Q: What is the target, and where does the binder sit?

A: It is FliS, a flagellar export chaperone from Micrococcaceae. A nanobody sits against its helices and neighboring loops. All structures and binding outcomes here come from computation, not measurement.

Q: Here are the sequences, each numbered sequentially, without antibody numbering.

Target: MMNPALKRAQLNREAILSASPARLLTMLYDRLLVDLNRAEAAQLSGNWPAASENLVHAQSIIAELISSLNSDLWSGATQLHSLYAFSTQLLIDANIKRDPALTRQAITLMEPLRQTWHEAASAPAVPVVGGEHIG

Starting nanobody: DVQLQESGGGLVQAGGSLRLSCAASGSINSLLLMGWWRQAPGKEREFVARIFGGEGIFLADSVKGRFTISIDSAENTLALQMNRLKPEDTAVYYCFALALGAYWGQGTQVTVSS

Edits are always to the binder, and the residues they contact are the target's. In CDR2, F52 packs on W74, L113, T116 and W117, F58 on T116, E119 and A120, and G56 has no steady partner. CDR3's L98 lies against L83, L109 and L113. Tell me if F52→Q, G56→A, F58→Y and L98→I compromise binding.

A: Yes, predicted binding falls sharply, and the mutant has no reliable placement. Polar glutamine may be a poor substitute for a ring among tryptophans.

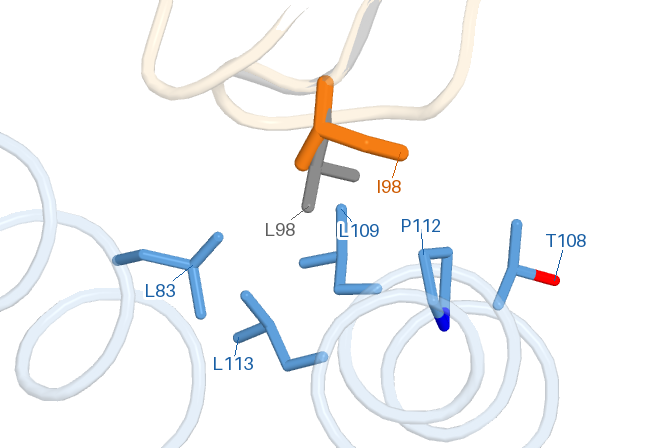
L98→I on the earlier pose near L83, L109 and L113, with old side chains gray, new ones orange and target residues blue. The close-ups each come from a single predicted structure, whose polar contacts are dashed; the discussion ignores those that don't recur across predictions.

Q: CDR1's L33 grazes P112 and T116. CDR2's R50 packs on Q115 and T116, hydrogen-bonds to T116 and forms a salt bridge with E119. With only L33→I and R50→N, would binding stay the same?

A: No, it is predicted to increase, making this the best design so far. I33 packs on L113, and N50 keeps the T116 hydrogen bond. Framework F47 gains Q115 and L100 gains L83, while L32 loses L113 and L98 loses L83. Closer packing may outweigh losing the salt bridge and having binder D61 near the like-charged E119.

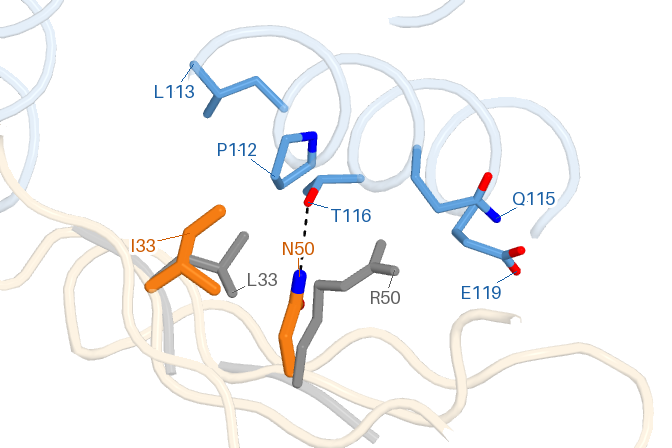
R50→N and L33→I near L113, T116 and E119.

Q: CDR1's S30 brushes Q79, and F58 rests on T116, E119 and A120. Does the mutant with S30→N and F58→Y bind more tightly?

A: Yes, in the prediction, and both edits are kept. N30 still only brushes Q79, Y58 covers T116 and A120, and L98 regains L83. These contacts don't clearly explain the gain.

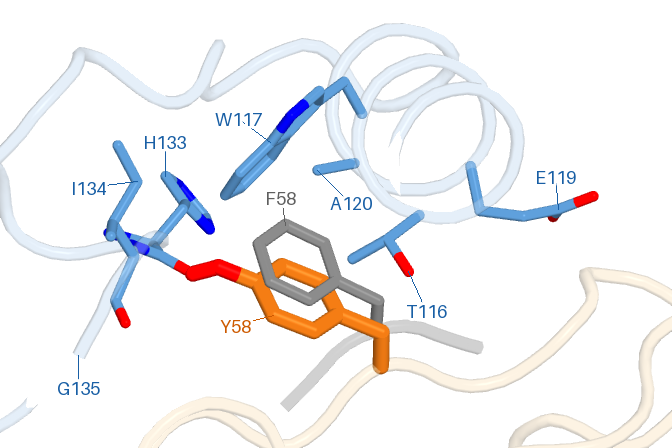
F58→Y near T116, E119 and A120.

Q: I33 packs on L113, while G56 has no steady partner. Does binding survive I33→P and G56→K intact?

A: No, it is predicted to weaken greatly, with no dependable pose. Proline may distort CDR1, or lysine may strain the CDR2 turn.

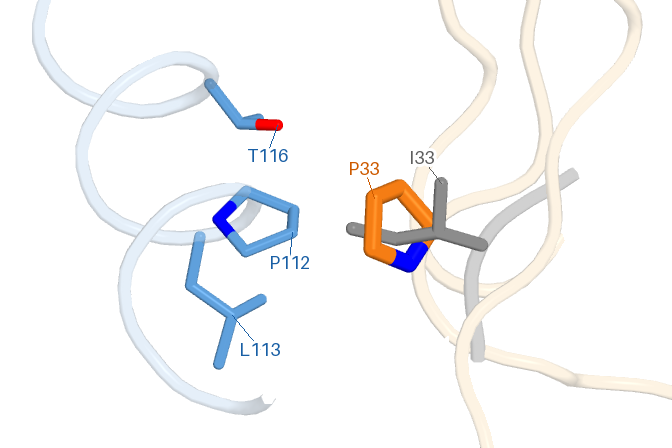
I33→P near P112, L113 and T116.

Q: CDR1's L32 lies on Q79 and L80, and L98 on L83, L109, P112 and L113. Estimate whether L32→T with L98→K improves, impairs or maintains binding.

A: It likely impairs it severely; the modelled placement is uncertain. Burying lysine's charge in that hydrophobic patch is a plausible cost.

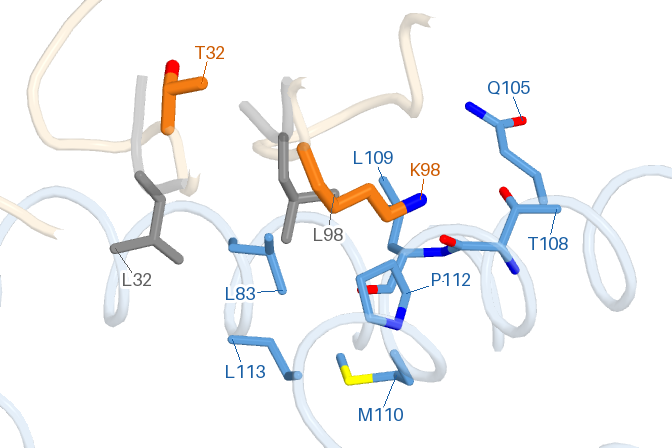
L98→K and L32→T on the earlier pose near L83, L109 and L113.

Q: L32 meets Q79 and L80, and F52 meets W74, L113 and W117. In CDR2, G53's backbone hydrogen-bonds to S75, and L59 skims E119. Tell me if L32→Y, F52→L, G53→Y and L59→I compromise binding.

A: Yes, heavily, by prediction, and no trustworthy pose emerges. The tyrosines may crowd the interface while leucine underfills the ring's space.

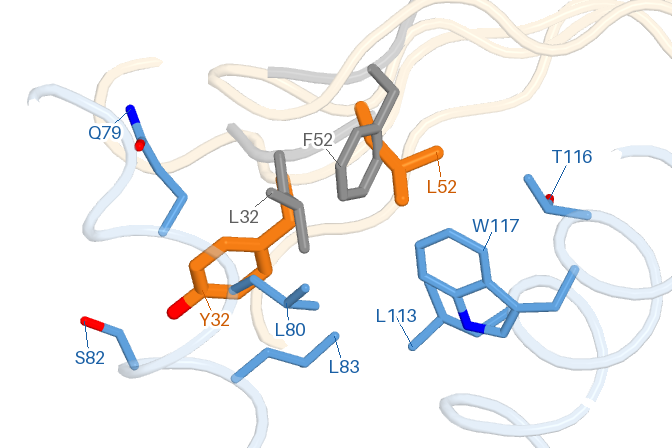
L32→Y and F52→L near Q79, L80 and W117.

Q: F52 contacts W74, L113 and W117, and Y58 contacts T116 and A120. In CDR3, A99 grazes L83 and L109, and A102 grazes T108 and L109. Would binding stay the same with F52→M, Y58→T, A99→L and A102→S?

A: No, predicted binding drops steeply, leaving the pose unresolved. Removing two aromatic rings probably sacrifices broad packing surfaces.

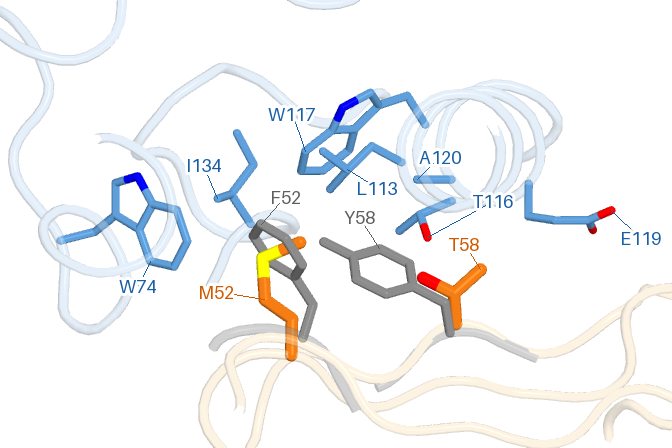
F52→M and Y58→T on the earlier pose near W74, W117 and A120.

Q: N50 hydrogen-bonds to T116, and L98 fills the patch around L109. Do N50→D and L98→F give tighter binding than the best design so far?

A: No, modelled binding is far weaker, without a credible pose. Aspartate may repel E119, and phenylalanine may be too bulky.

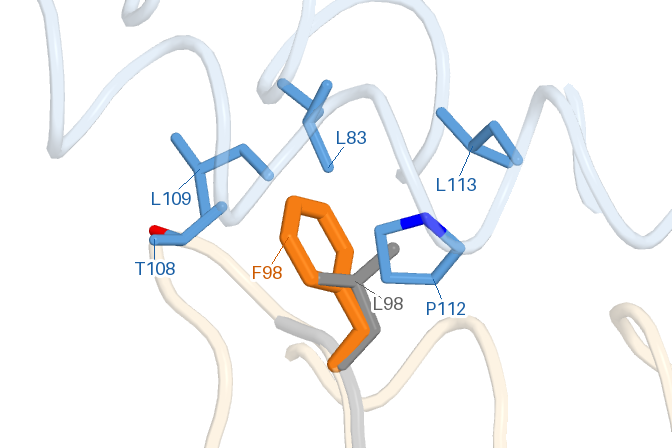
L98→F on the earlier pose near L83, L109 and L113.

Q: F52 lies against W74, L113 and W117, and CDR2's E55 hydrogen-bonds to S75. L98 sits in its hydrophobic patch, and CDR3's G101 skims L109. Does binding survive F52→Y, E55→H, L98→K and G101→P?

A: No, a large loss is predicted, with no clear placement. Lysine at 98 is again a suspect, though the other edits could contribute.

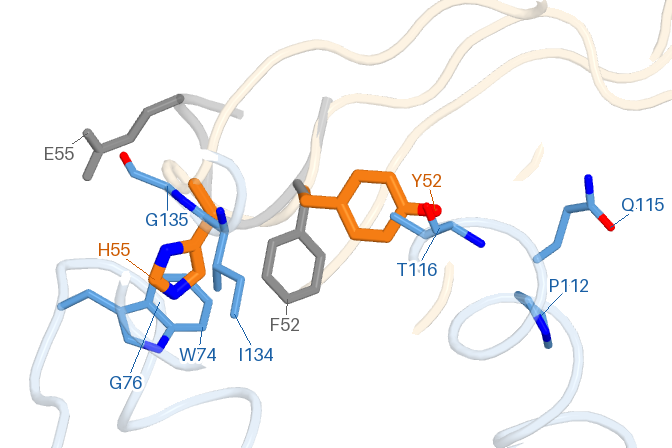
F52→Y and E55→H on the earlier pose near W74, G76 and T116.

Q: N50 bonds to T116, and L98 touches L83, L109, P112 and L113. Estimate the effect of N50→I with L98→W.

A: Binding is likely much impaired, and the computed pose is unreliable. Isoleucine's side chain cannot hydrogen-bond, and tryptophan may overfill the patch.

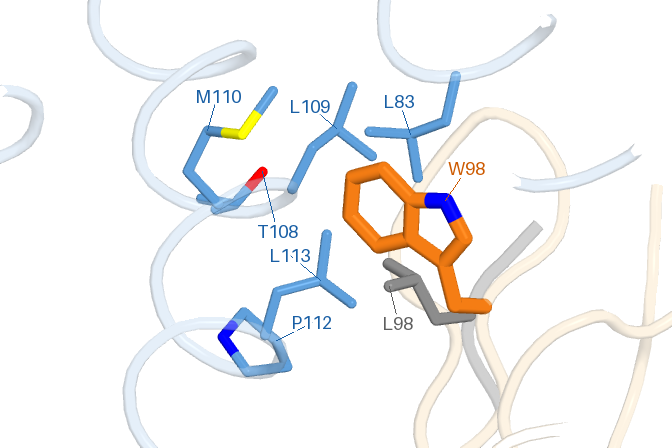
L98→W on the earlier pose near L83, L109 and L113.

Q: CDR1's L31 brushes Q79, and Y58 covers T116 and A120. Tell me if L31→V and Y58→H compromise binding.

A: No, predicted binding is about the same, so the best design so far stands. V31 still brushes Q79, H58 packs only on A120, and I33 loses L113. A smaller ring seems tolerable at 58.

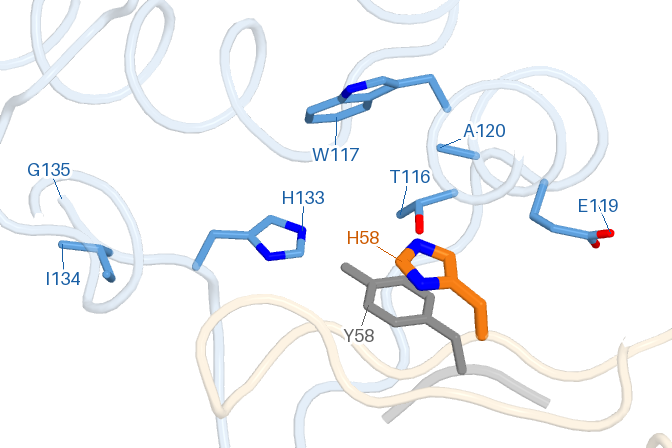
Y58→H near T116, E119 and A120.

Q: L32 packs on Q79 and L80, N50 bonds to T116, G56 lacks a partner, and CDR3's L100 rests on S82 and F86. Would binding stay the same with L32→A, N50→R, G56→D and L100→A?

A: No, it is expected to fall greatly, and no convincing pose remains. Trimming two leucines probably strips away hydrophobic contact.

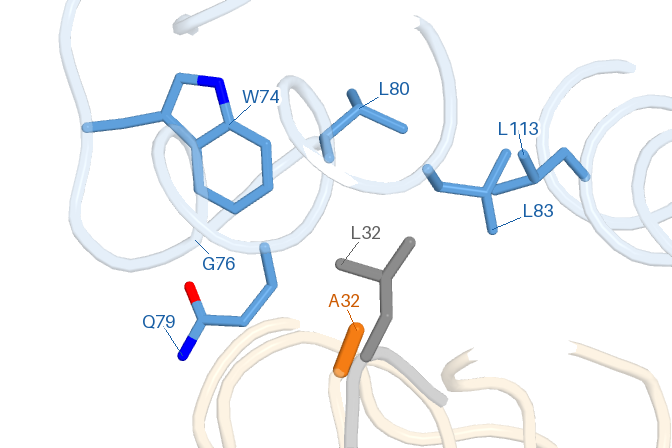
L32→A on the earlier pose near Q79, L80 and L83.

Q: L31 grazes Q79, G53's backbone bonds to S75, G56 has no steady contact, and A99 grazes L83 and L109. Do L31→F, G53→A, G56→S and A99→S tighten binding?

A: Yes, predicted binding is tighter, and this becomes the best design so far. A53 packs on W74 in place of the S75 bond, S56 skims E132, and F31 and S99 remain marginal. The new methyl against tryptophan may help, though no edit is tested alone.

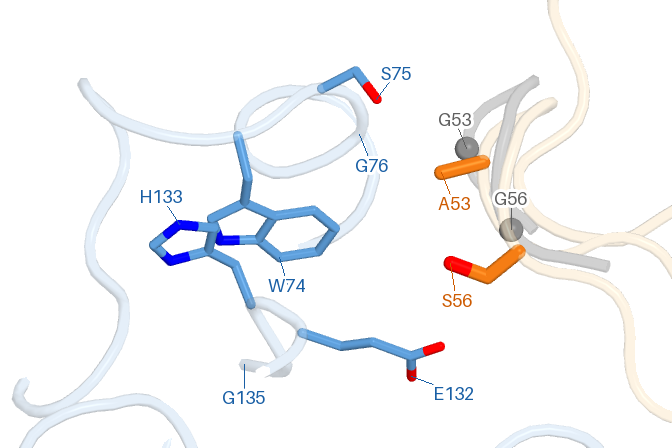
G53→A and G56→S near W74, S75 and E132.

Q: A53 packs on W74, and S56 skims E132. Does binding survive A53→N and S56→N intact?

A: No, it weakens greatly in the model. N53 hydrogen-bonds to S75, N56 has no steady partner, and I33 and L98 both lose P112. The hydrogen bond apparently cannot repay the lost packing.

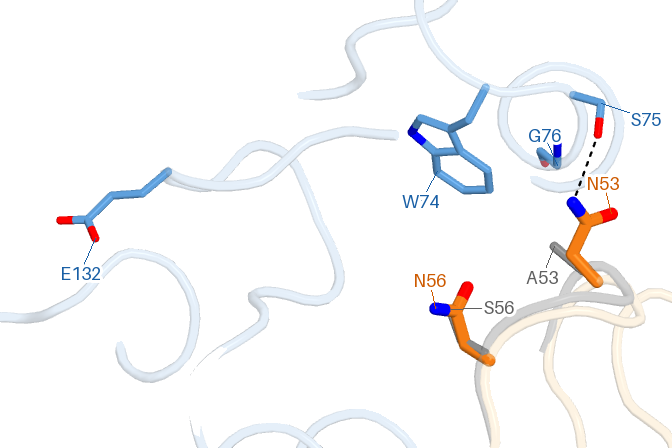
A53→N and S56→N near W74, S75 and E132.

Q: N50 bonds to T116, and A53 rests on W74. Estimate what the reversions N50→R and A53→G do.

A: They are predicted to impair binding greatly. R50 bonds to and packs on T116 and restores the E119 salt bridge, and L32 regains L113. But G53 hardly reaches W74, and F47 loses Q115. Those packing contacts may matter more than the charge pair.

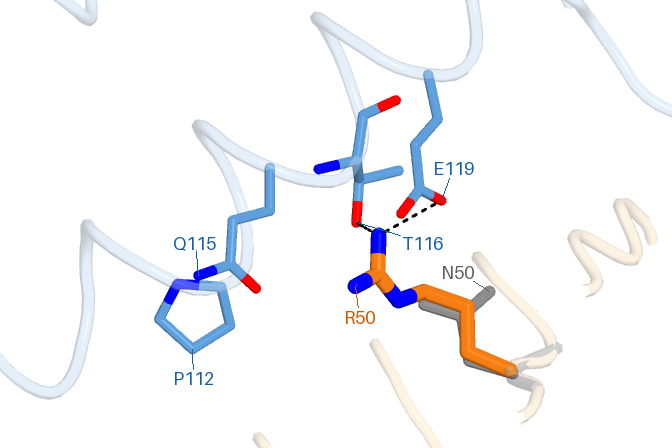
N50→R near Q115, T116 and E119, with the old binder laid onto the new pose.

Q: F52 packs on W74, T116 and W117, S56 skims E132, Y58 covers T116, E119 and A120, and CDR3's F96 lies on P112. Tell me if F52→V, S56→K, Y58→T and F96→E compromise binding.

A: Yes, the predicted loss is large and the placement doubtful. Three rings disappear, likely taking much of the packing with them.

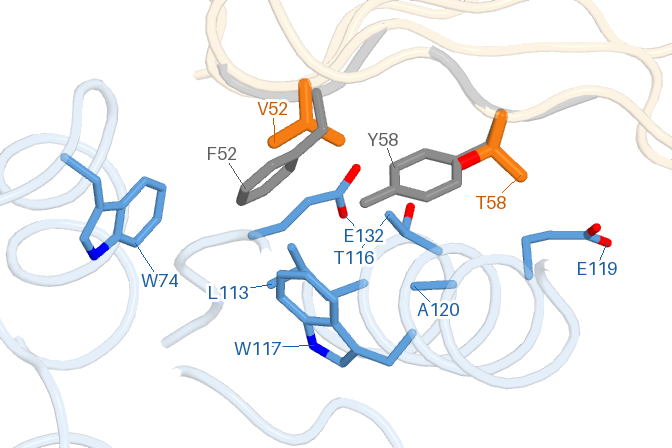
F52→V and Y58→T on the earlier pose near W74, W117 and A120.

Q: F52 and Y58 flank T116, L98 fills the patch around L109, and L100 touches L83 and F86. Would binding stay the same with F52→L, Y58→F, L98→T and L100→F?

A: No, computed binding decreases sharply, with no settled pose. Earlier designs dock with F58, so reshaping the other three hydrophobic contacts is the likelier cause.

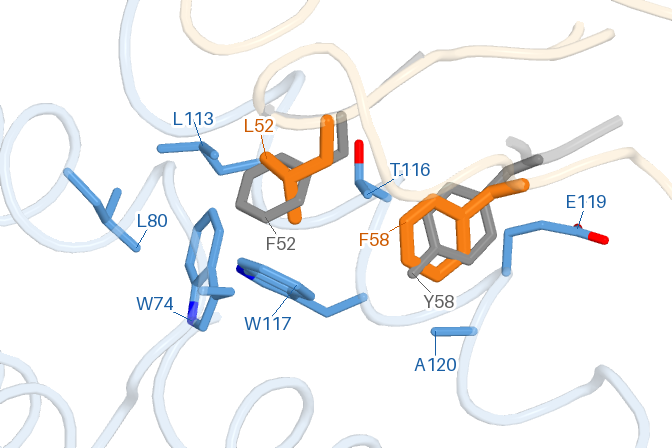
Y58→F and F52→L near W74, W117 and A120.

Q: Which design is best overall?

A: The one carrying S30→N, L31→F, L33→I, R50→N, G53→A, G56→S, F58→Y and A99→S. It is predicted to bind far better than the start, with moderate confidence in its interface.

Final nanobody: DVQLQESGGGLVQAGGSLRLSCAASGSINNFLIMGWWRQAPGKEREFVANIFAGESIYLADSVKGRFTISIDSAENTLALQMNRLKPEDTAVYYCFALSLGAYWGQGTQVTVSS

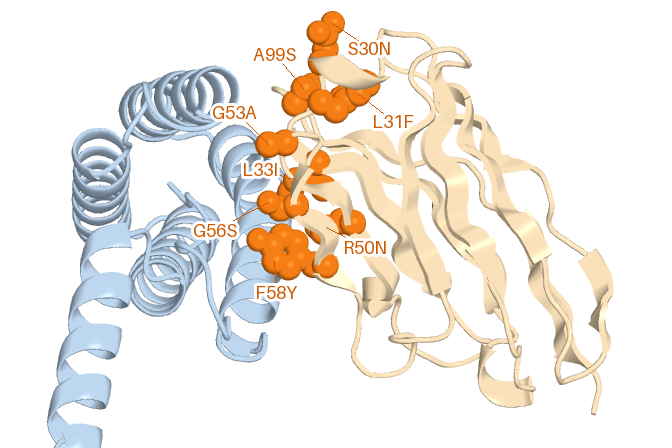
The final complex, with the target pale blue, the binder pale orange and changed side chains as orange spheres.

Q: What does this target want from a binder?

A: The predictions favor closely fitted hydrophobic side chains. In the binder, that means F52 against W74 and W117, L98 among L83, L109, P112 and L113, and a ring at 58 over A120. L32 on L80, I33 on P112 and L113, A53 on W74, F96 on P112 and L100 on L83 and F86 extend that surface, with framework W37 and F47 on Q115. Binder N50, E55 and the N30 backbone supply hydrogen bonds to T116, S75 and Q79.

The predictions discourage replacing F52, L98 or L32, putting charge into the hydrophobic patch, and trading packing for a salt bridge or hydrogen bond. Every mutant combines edits, so these preferences remain inferences.